# Nanobody recognition of a DUF1254 domain-containing protein

The target, a DUF1254 domain-containing protein from a Chlamydiota bacterium: MKKLLSLLLVLMPLTVLAHDVNIYDSYYITWHRYKANFGVEKTFVEFPNRPTETQTNFLKIAYTWDSNILYSFSGYFPPMGNLNPRDFFDNMLCRASDYPYVVLSSAIYEDGDGYWVLDYSSKDMSKNTIVYTRSVVSPFNAYILQAVFPYGYTHHFEYFIDTFKIRCDCDK

The starting binder, a nanobody of 116 residues: EVQLVESGGGQVETGGSLRLSCQASGSTSSIYYVAWFRQRPGKEREFVATIWFVNNSTTYGSSVKGRFTISRDNAKSTVYLQMNSLKPEDTAVYYCYAYSQIGHSWGQGTQVTVSS

Folding the sequences together gives this model.
């Protein structure tokens, strides 16, 4: 009985460290928290550097390069709500298959509270690079997160998308 | 600037109905959409319904879909929220919100209380 409890305590701290230790913590301490407003929604996402901002007629865009990886975030501005998420994502996947790209994987799901998510990866067959994309459709807008990697390296995209938050700007 | 005034709140029994009004004034021609939000006791403000002015398309929160209807009267610059089959869980302060070319605006809120 005591030997089993001692073994569990030793294993539990190691297991907690394996689960709770984010292997990215020391690298990501220097990441820049980027904020943007889209009407009632405020967005947050972290970039490896302070991003460059630009705007088209219908998108706000933030992007930066780090270690040959391009990271980007965009949202419609003015906001485009009342989208059918399935139709929006199907159209996006259709364009993601345009030459020289090939879609490698995709998933569409509802992420609680009525938010819809598309995750996909694609390969640029001409440049041997991989593009990872998350798109989110809220009741008020659509957002797109992308990273372009030299092939085979994806850990930073998982952190990048995990930092993305949409909050109601409801306190005013 | 757009200013919003809510009205129509009050007390009603479970299963009853209420109609909220949100009257807009000022630069109302620049409005992209109007939405209703609510704040239930002890909760954060949450989305209820939206109407887009370009085509009158509407979106509803999952907890109110099928029971609440958002609508608009352009002549009166007024947006309505028809609330049917009310439940005690619908007790909240209801806020009107407008997003426009020149910025966003909140109303001051109207209390809805649904008794057992």

The site lay mostly in target loops, around Gly39 and Val40, Pro78 to Asn82, Pro139 and Phe140, and Cys170 near the C terminus. The nanobody met this largely nonpolar surface with its three binding loops, CDR1 to CDR3, and with framework residues Phe37, Arg45, Phe47 and Trp106. Numbering is sequential along each chain and follows no antibody convention.

All structures and outcomes here were computed, not measured. Each trial altered the best design so far, called the reference, and was compared with it.

## CDR3 beside target Gly39 and Pro79

In trial 1, predicted affinity after Y99I stood far below that of the reference. The binder's Tyr99, in CDR3, had rested against target Gly39 and Pro79, and with isoleucine there the complex could not be modelled reliably. Isoleucine is hydrophobic but shorter and branched, so it may have been unable to span two target loops as the ring had. Tyrosine was retained.

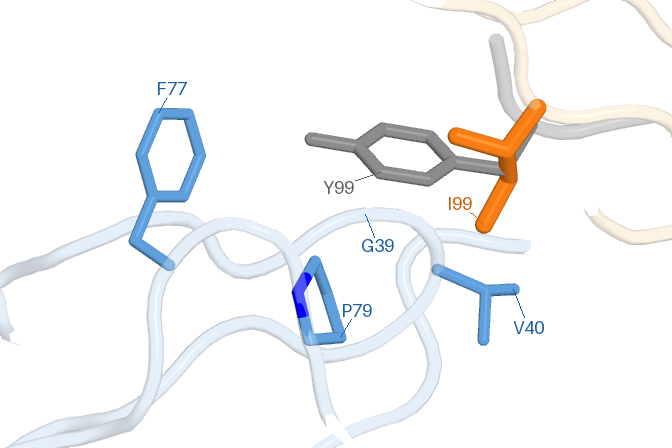
Y99I near target Gly39, Val40, Phe77 and Pro79, with the old side chain in gray, the new one in orange and target residues in blue. Here and below, any dashes link polar atoms that lie close in one sampled model; the text counts only contacts that most of the models share.

## CDR2 beside target Asn82 and Pro139

Trial 2 altered the binder by S57F and T59V, and its predicted grip on the target tightened greatly. In CDR2, Ser57 had touched target Asn82, whereas the larger Phe57 reached Leu83 and Asn84. Val59 lay against target Pro139, as threonine had. Elsewhere, binder Tyr32 gained contact with target Pro79, and the backbone of binder Ser62 formed a hydrogen bond to target Asp113. Binder Trp52 gained a hydrogen bond to the backbone of target Pro139 while losing contact with Met80.

The phenyl ring plausibly buried more surface, and valine, with a methyl in place of threonine's hydroxyl, may have suited the proline better. Neither change was tested alone, so the credit belonged to the pair. The variant became the reference.

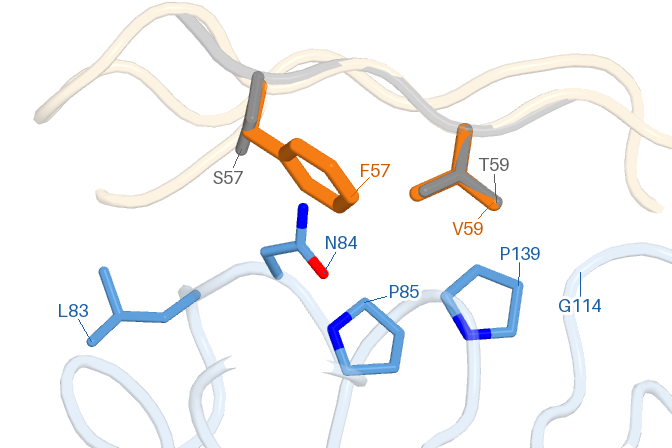
S57F and T59V with target Leu83, Asn84, Pro85, Gly114 and Pro139.

## The tyrosines of CDR1 and CDR3

Trial 3 set Y97V against this new reference, and the predicted advantage went to the reference by a wide margin. Tyr97, in the binder's CDR3, had packed against target Val40, while the variant found no convincing placement. Valine was probably too short to fill the same space, and the change was dropped.

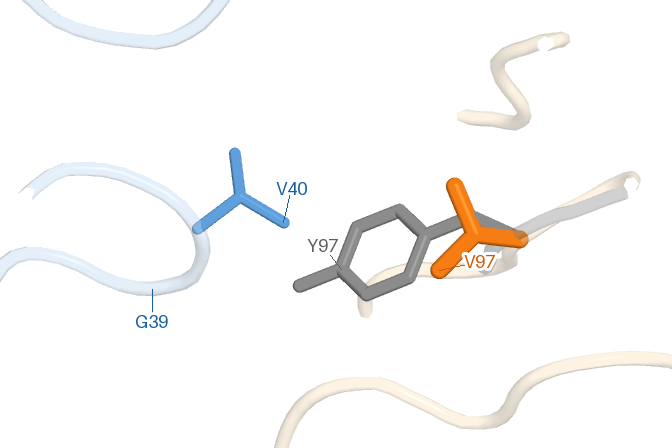
Y97V with target Gly39 and Val40.

In trial 4, Y33F weakened predicted binding severely. The binder's Tyr33, in CDR1, had lain against target Phe140. Phenylalanine preserved the ring, yet no dependable bound arrangement emerged. This suggested a role for the hydroxyl group, although no hydrogen bond from it to the target had been seen, and the contacts did not explain the loss. Tyr33 stayed.

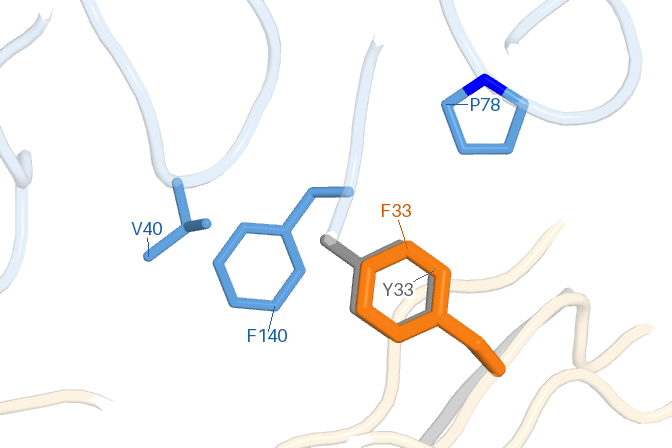
Y33F with target Val40, Pro78 and Phe140.

Trial 5 compared a variant carrying Y32W and Y97I with the reference and found its computed binding far inferior. Binder Tyr32, in CDR1, had covered target Pro78 and Pro79, and Tyr97 had met target Val40. The variant's position on the target was uncertain. Tryptophan may have been too bulky or isoleucine too short, but their effects could not be separated, and both were discarded.

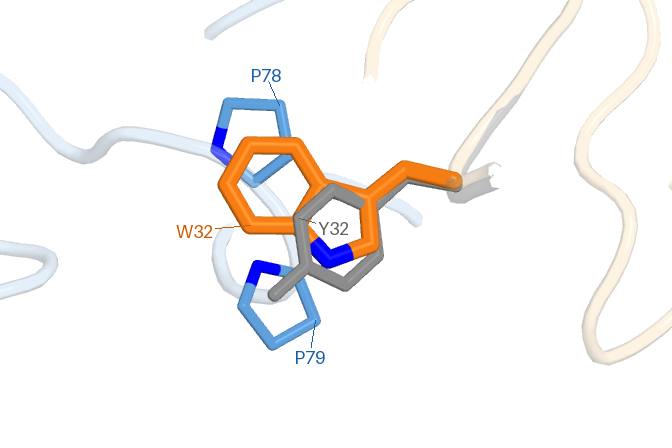
Y32W with target Pro78 and Pro79.

In trial 6, expected affinity after Y32I fell far below that of the reference. Ile32 made no lasting contact with the target, giving up the tyrosine's hold on Pro78 and Pro79. Binder Trp52 also lost its hydrogen bond to the backbone of target Pro139. Aromatic faces stack well on proline rings, and this stacking may have helped to seat the neighbouring CDR2 as well. The reference was kept.

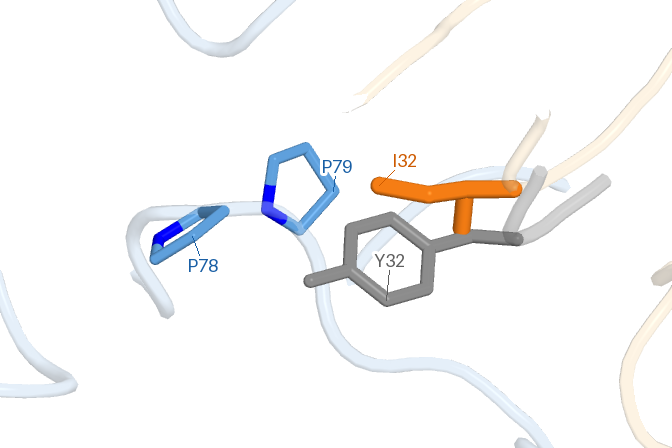
Y32I beside target Pro78 and Pro79.

Trial 7 introduced Y97N, which greatly loosened the binder's modelled grip. Where Tyr97 had leaned on target Val40, asparagine offered a small polar amide, and no trustworthy complex resulted. An amide is a poor partner for valine, but nonpolar Val97 had also fared badly, so loss of the large ring was the likelier common cause. The change was not adopted.

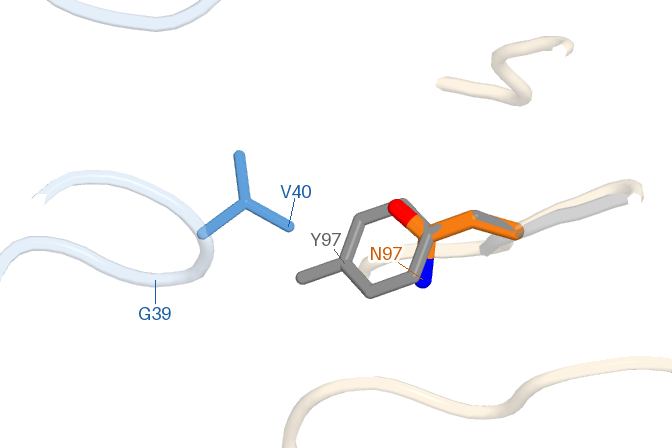
Y97N with target Gly39 and Val40.

Trial 8 weighed Y33V against the reference, and the prediction strongly favored the reference. The change removed the binder ring that had met target Phe140 and left the binding mode unresolved. With both phenylalanine and valine rejected, position 33 appeared to need more than hydrophobicity, perhaps the full length and polar tip of tyrosine.

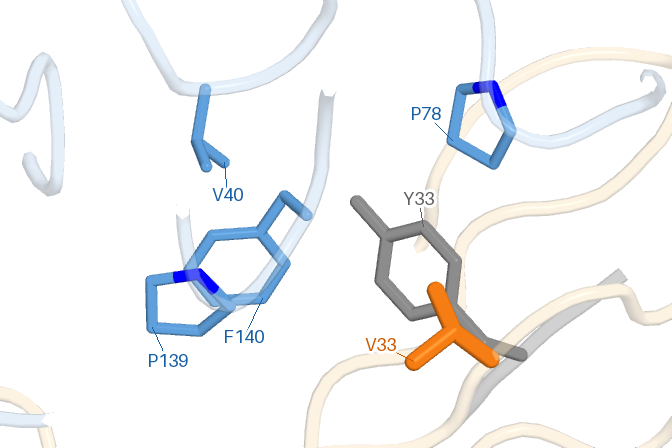
Y33V with target Val40, Pro78, Pro139 and Phe140.

## Binder position 57 and the other loops

In trial 9, F57L and Y99G together sharply weakened computed binding. Binder Phe57 had lain along target Leu83 and Asn84, and Tyr99 in this reference touched target Gly39 and Pro78. The variant could not be placed with any certainty and was set aside. Glycine removes the side chain and makes the backbone more flexible. Given trial 1, losing Tyr99 might have been enough, so the effect of Leu57 remained unknown.

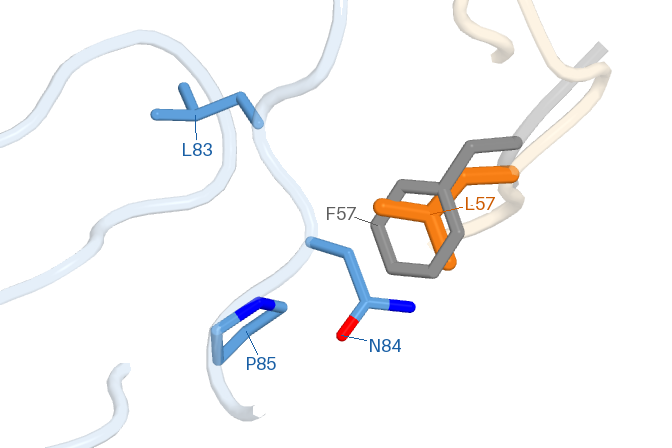
F57L with target Leu83, Asn84 and Pro85.

The variant of trial 10, with A35W and F57N, proved far inferior to the reference in predicted binding. Ala35, in the binder's CDR1, had only grazed target Phe140, while Phe57 had covered target Leu83 and Asn84. No clear bound structure was obtained. Tryptophan could have crowded Phe140, and asparagine could have sacrificed nonpolar packing, but neither could be blamed alone. Neither was carried forward.

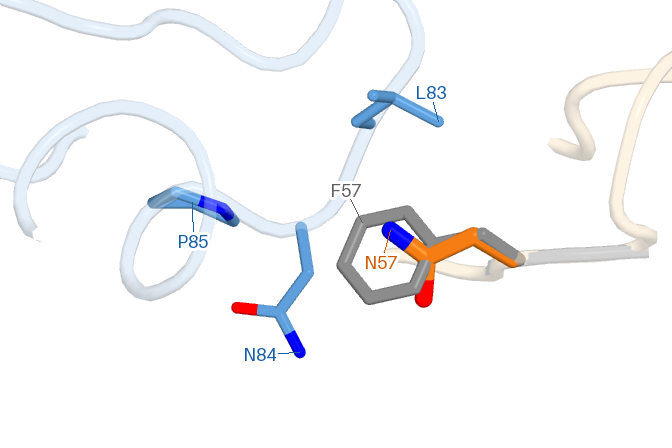
F57N with target Leu83, Asn84 and Pro85.

## CDR3 near target Gly39

In trial 11, predicted affinity after H104S stood above that of the reference. His104, in the binder's CDR3, had made no consistent contact with the target, and Ser104 just brushed target Gly39. So light a touch hardly explained the gain, though a smaller side chain may have let the loop settle more easily. This variant, now carrying S57F, T59V and H104S, became the reference.

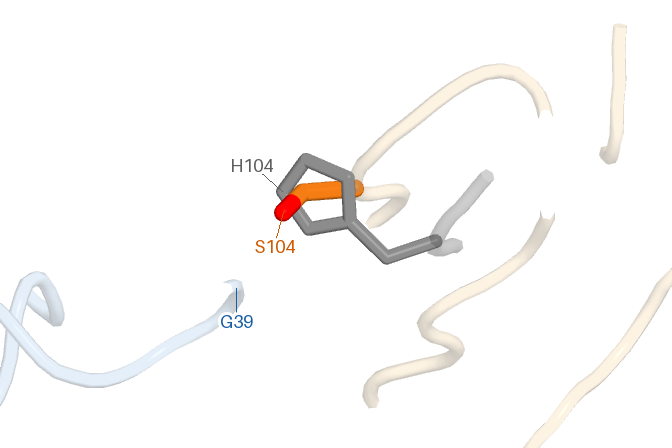
H104S with target Gly39.

## Around target Asn82, Phe140 and Val40

Trial 12 altered the binder by V54E and left its predicted grip about as it was. Val54, in CDR2, had lightly touched target Asn82. Glu54 found no stable partner, and binder Ala35 lost its packing against target Phe140. The position seemed exposed enough for a carboxylate to stay in water at little cost. The reference retained valine.

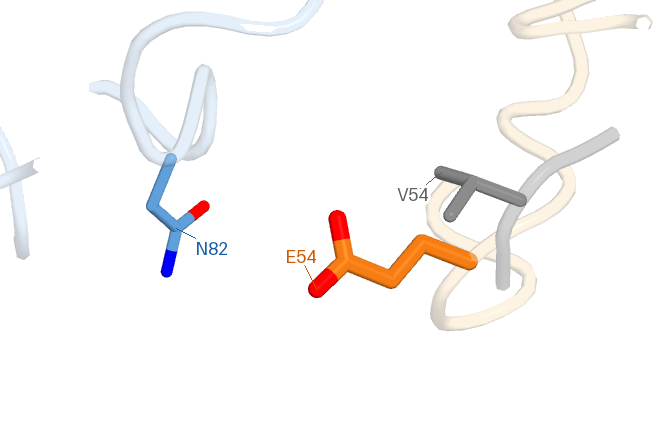
V54E with target Asn82.

In trial 13, T50I was matched against the reference, which held the advantage in computed binding. Thr50, in the binder's CDR2, had packed against target Phe140. Ile50 reached both Pro139 and Phe140, but binder Trp106 lost contact with target Lys172. The added bulk may have shifted the binder on a surface that already fitted closely, so a new local contact was no guarantee of a better interface. Threonine stayed.

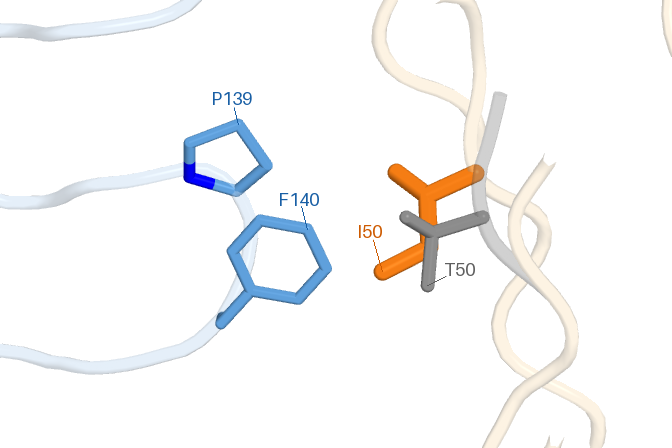
T50I with target Pro139 and Phe140.

Trial 14 repeated Y97V, now alongside Ser104, and the effect was to weaken predicted binding greatly. In this reference, binder Tyr97 both packed against target Val40 and formed a hydrogen bond to its backbone. A valine side chain has neither the reach nor the hydroxyl for this, and the variant again lacked a credible position on the target. Tyr97 was kept.

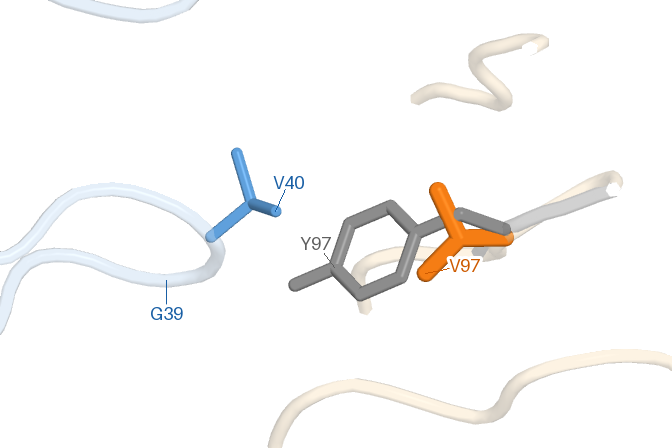
Y97V beside target Gly39 and Val40.

When the N55Y variant of trial 15 was set against the reference, its modelled binding was far inferior. Asn55, in the binder's CDR2, had made only glancing contact with target Asn82, whereas Tyr55 packed against it. The contacts did not account for the decline. Asparagine readily adopts backbone conformations found in tight turns, so tyrosine may have strained the loop. The change was discarded.

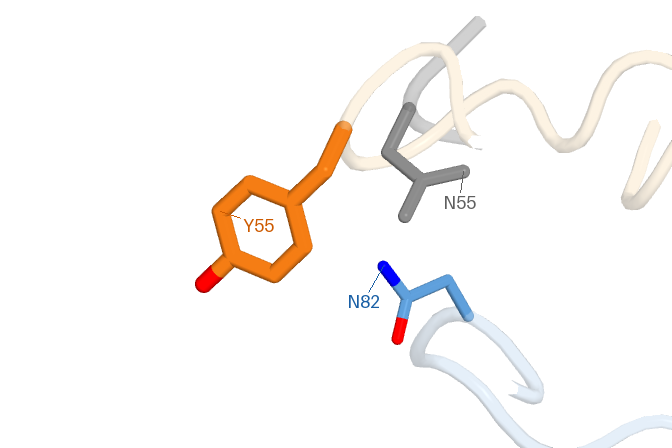
N55Y with target Asn82.

In trial 16, expected affinity after A35R lay far below that of the reference. Binder Ala35 had sat against target Phe140. Arg35 instead formed a salt bridge with target Asp162, and the nanobody bound in a different arrangement. A long, charged side chain probably could not be housed beside Phe140, which would also fit the crowding suspected for Trp35. Alanine was retained.

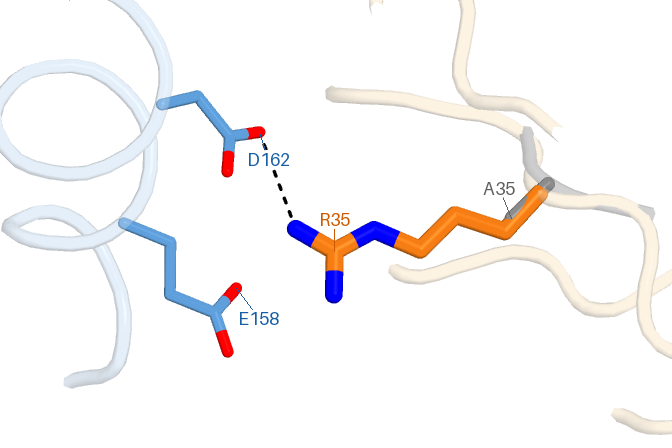
A35R with target Glu158 and Asp162, the old binder laid onto the variant's pose.

## Position 56 of CDR2

Trial 17 altered the binder by N56D, and its predicted grip tightened. Neither Asn56 nor Asp56 kept any regular contact with the target. However, the adjacent binder Asn55 gained a hydrogen bond to the backbone of target Asn82, while binder Ala35 lost its packing against target Phe140. Aspartate adds a negative charge with almost no change in shape, and it may have acted indirectly by adjusting the CDR2 turn. The change was carried forward.

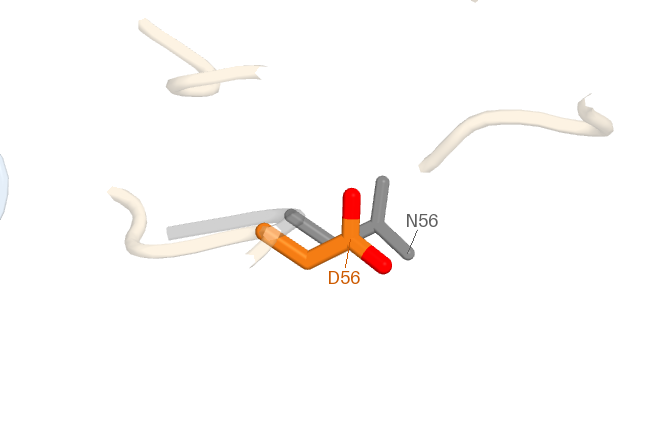
N56D, with no target residue close enough to be drawn.

## The whole interface

The best design combined N56D, S57F, T59V and H104S, and was predicted to bind far better than the starting nanobody, through a confidently modelled interface.

Its sequence: EVQLVESGGGQVETGGSLRLSCQASGSTSSIYYVAWFRQRPGKEREFVATIWFVNDFTVYGSSVKGRFTISRDNAKSTVYLQMNSLKPEDTAVYYCYAYSQIGSSWGQGTQVTVSS

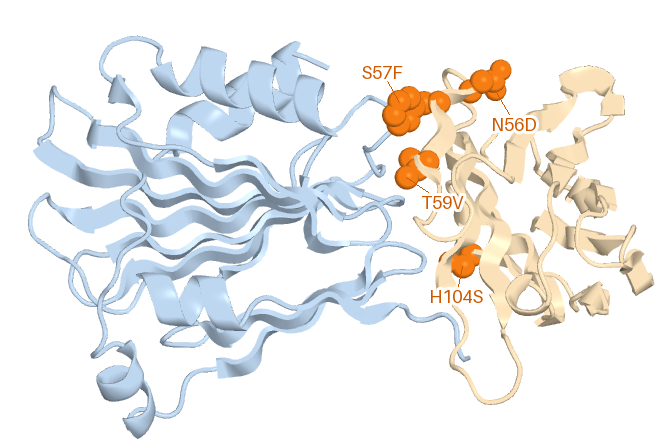
The final complex, with the target in pale blue, the binder in pale orange and the side chains that differ from the start as orange spheres.

The predictions favored a binder that laid aromatic side chains over the target's prolines and other nonpolar groups and made hydrogen bonds to its loop backbones. Tyrosine was preferred to every replacement tried at binder position 32, over target Pro78 and Pro79; at 33, against Phe140; at 97, against Val40; and at 99, between Gly39 and Pro79. Binder Trp52 linked the target's Pro79 to Asn82 loop with Pro139 and Phe140. Framework Phe37, Arg45, Phe47 and Trp106 together covered target Val40, Pro139, Phe140, Cys168 and Cys170. Trp52 and these framework residues were never varied, so their importance was inferred from contacts alone.

Around this core, the predictions favored binder Phe57 and Val59 as a pair, facing target Asn82 to Asn84 and Pro139 respectively, along with a small serine at 104, asparagine at 55 and aspartate at 56. Binder position 54 tolerated a negative charge. The predictions argued against shortening the interface tyrosines, removing even the hydroxyl of Tyr33, placing a large ring at 55, or enlarging Ala35 or Thr50 beside target Phe140.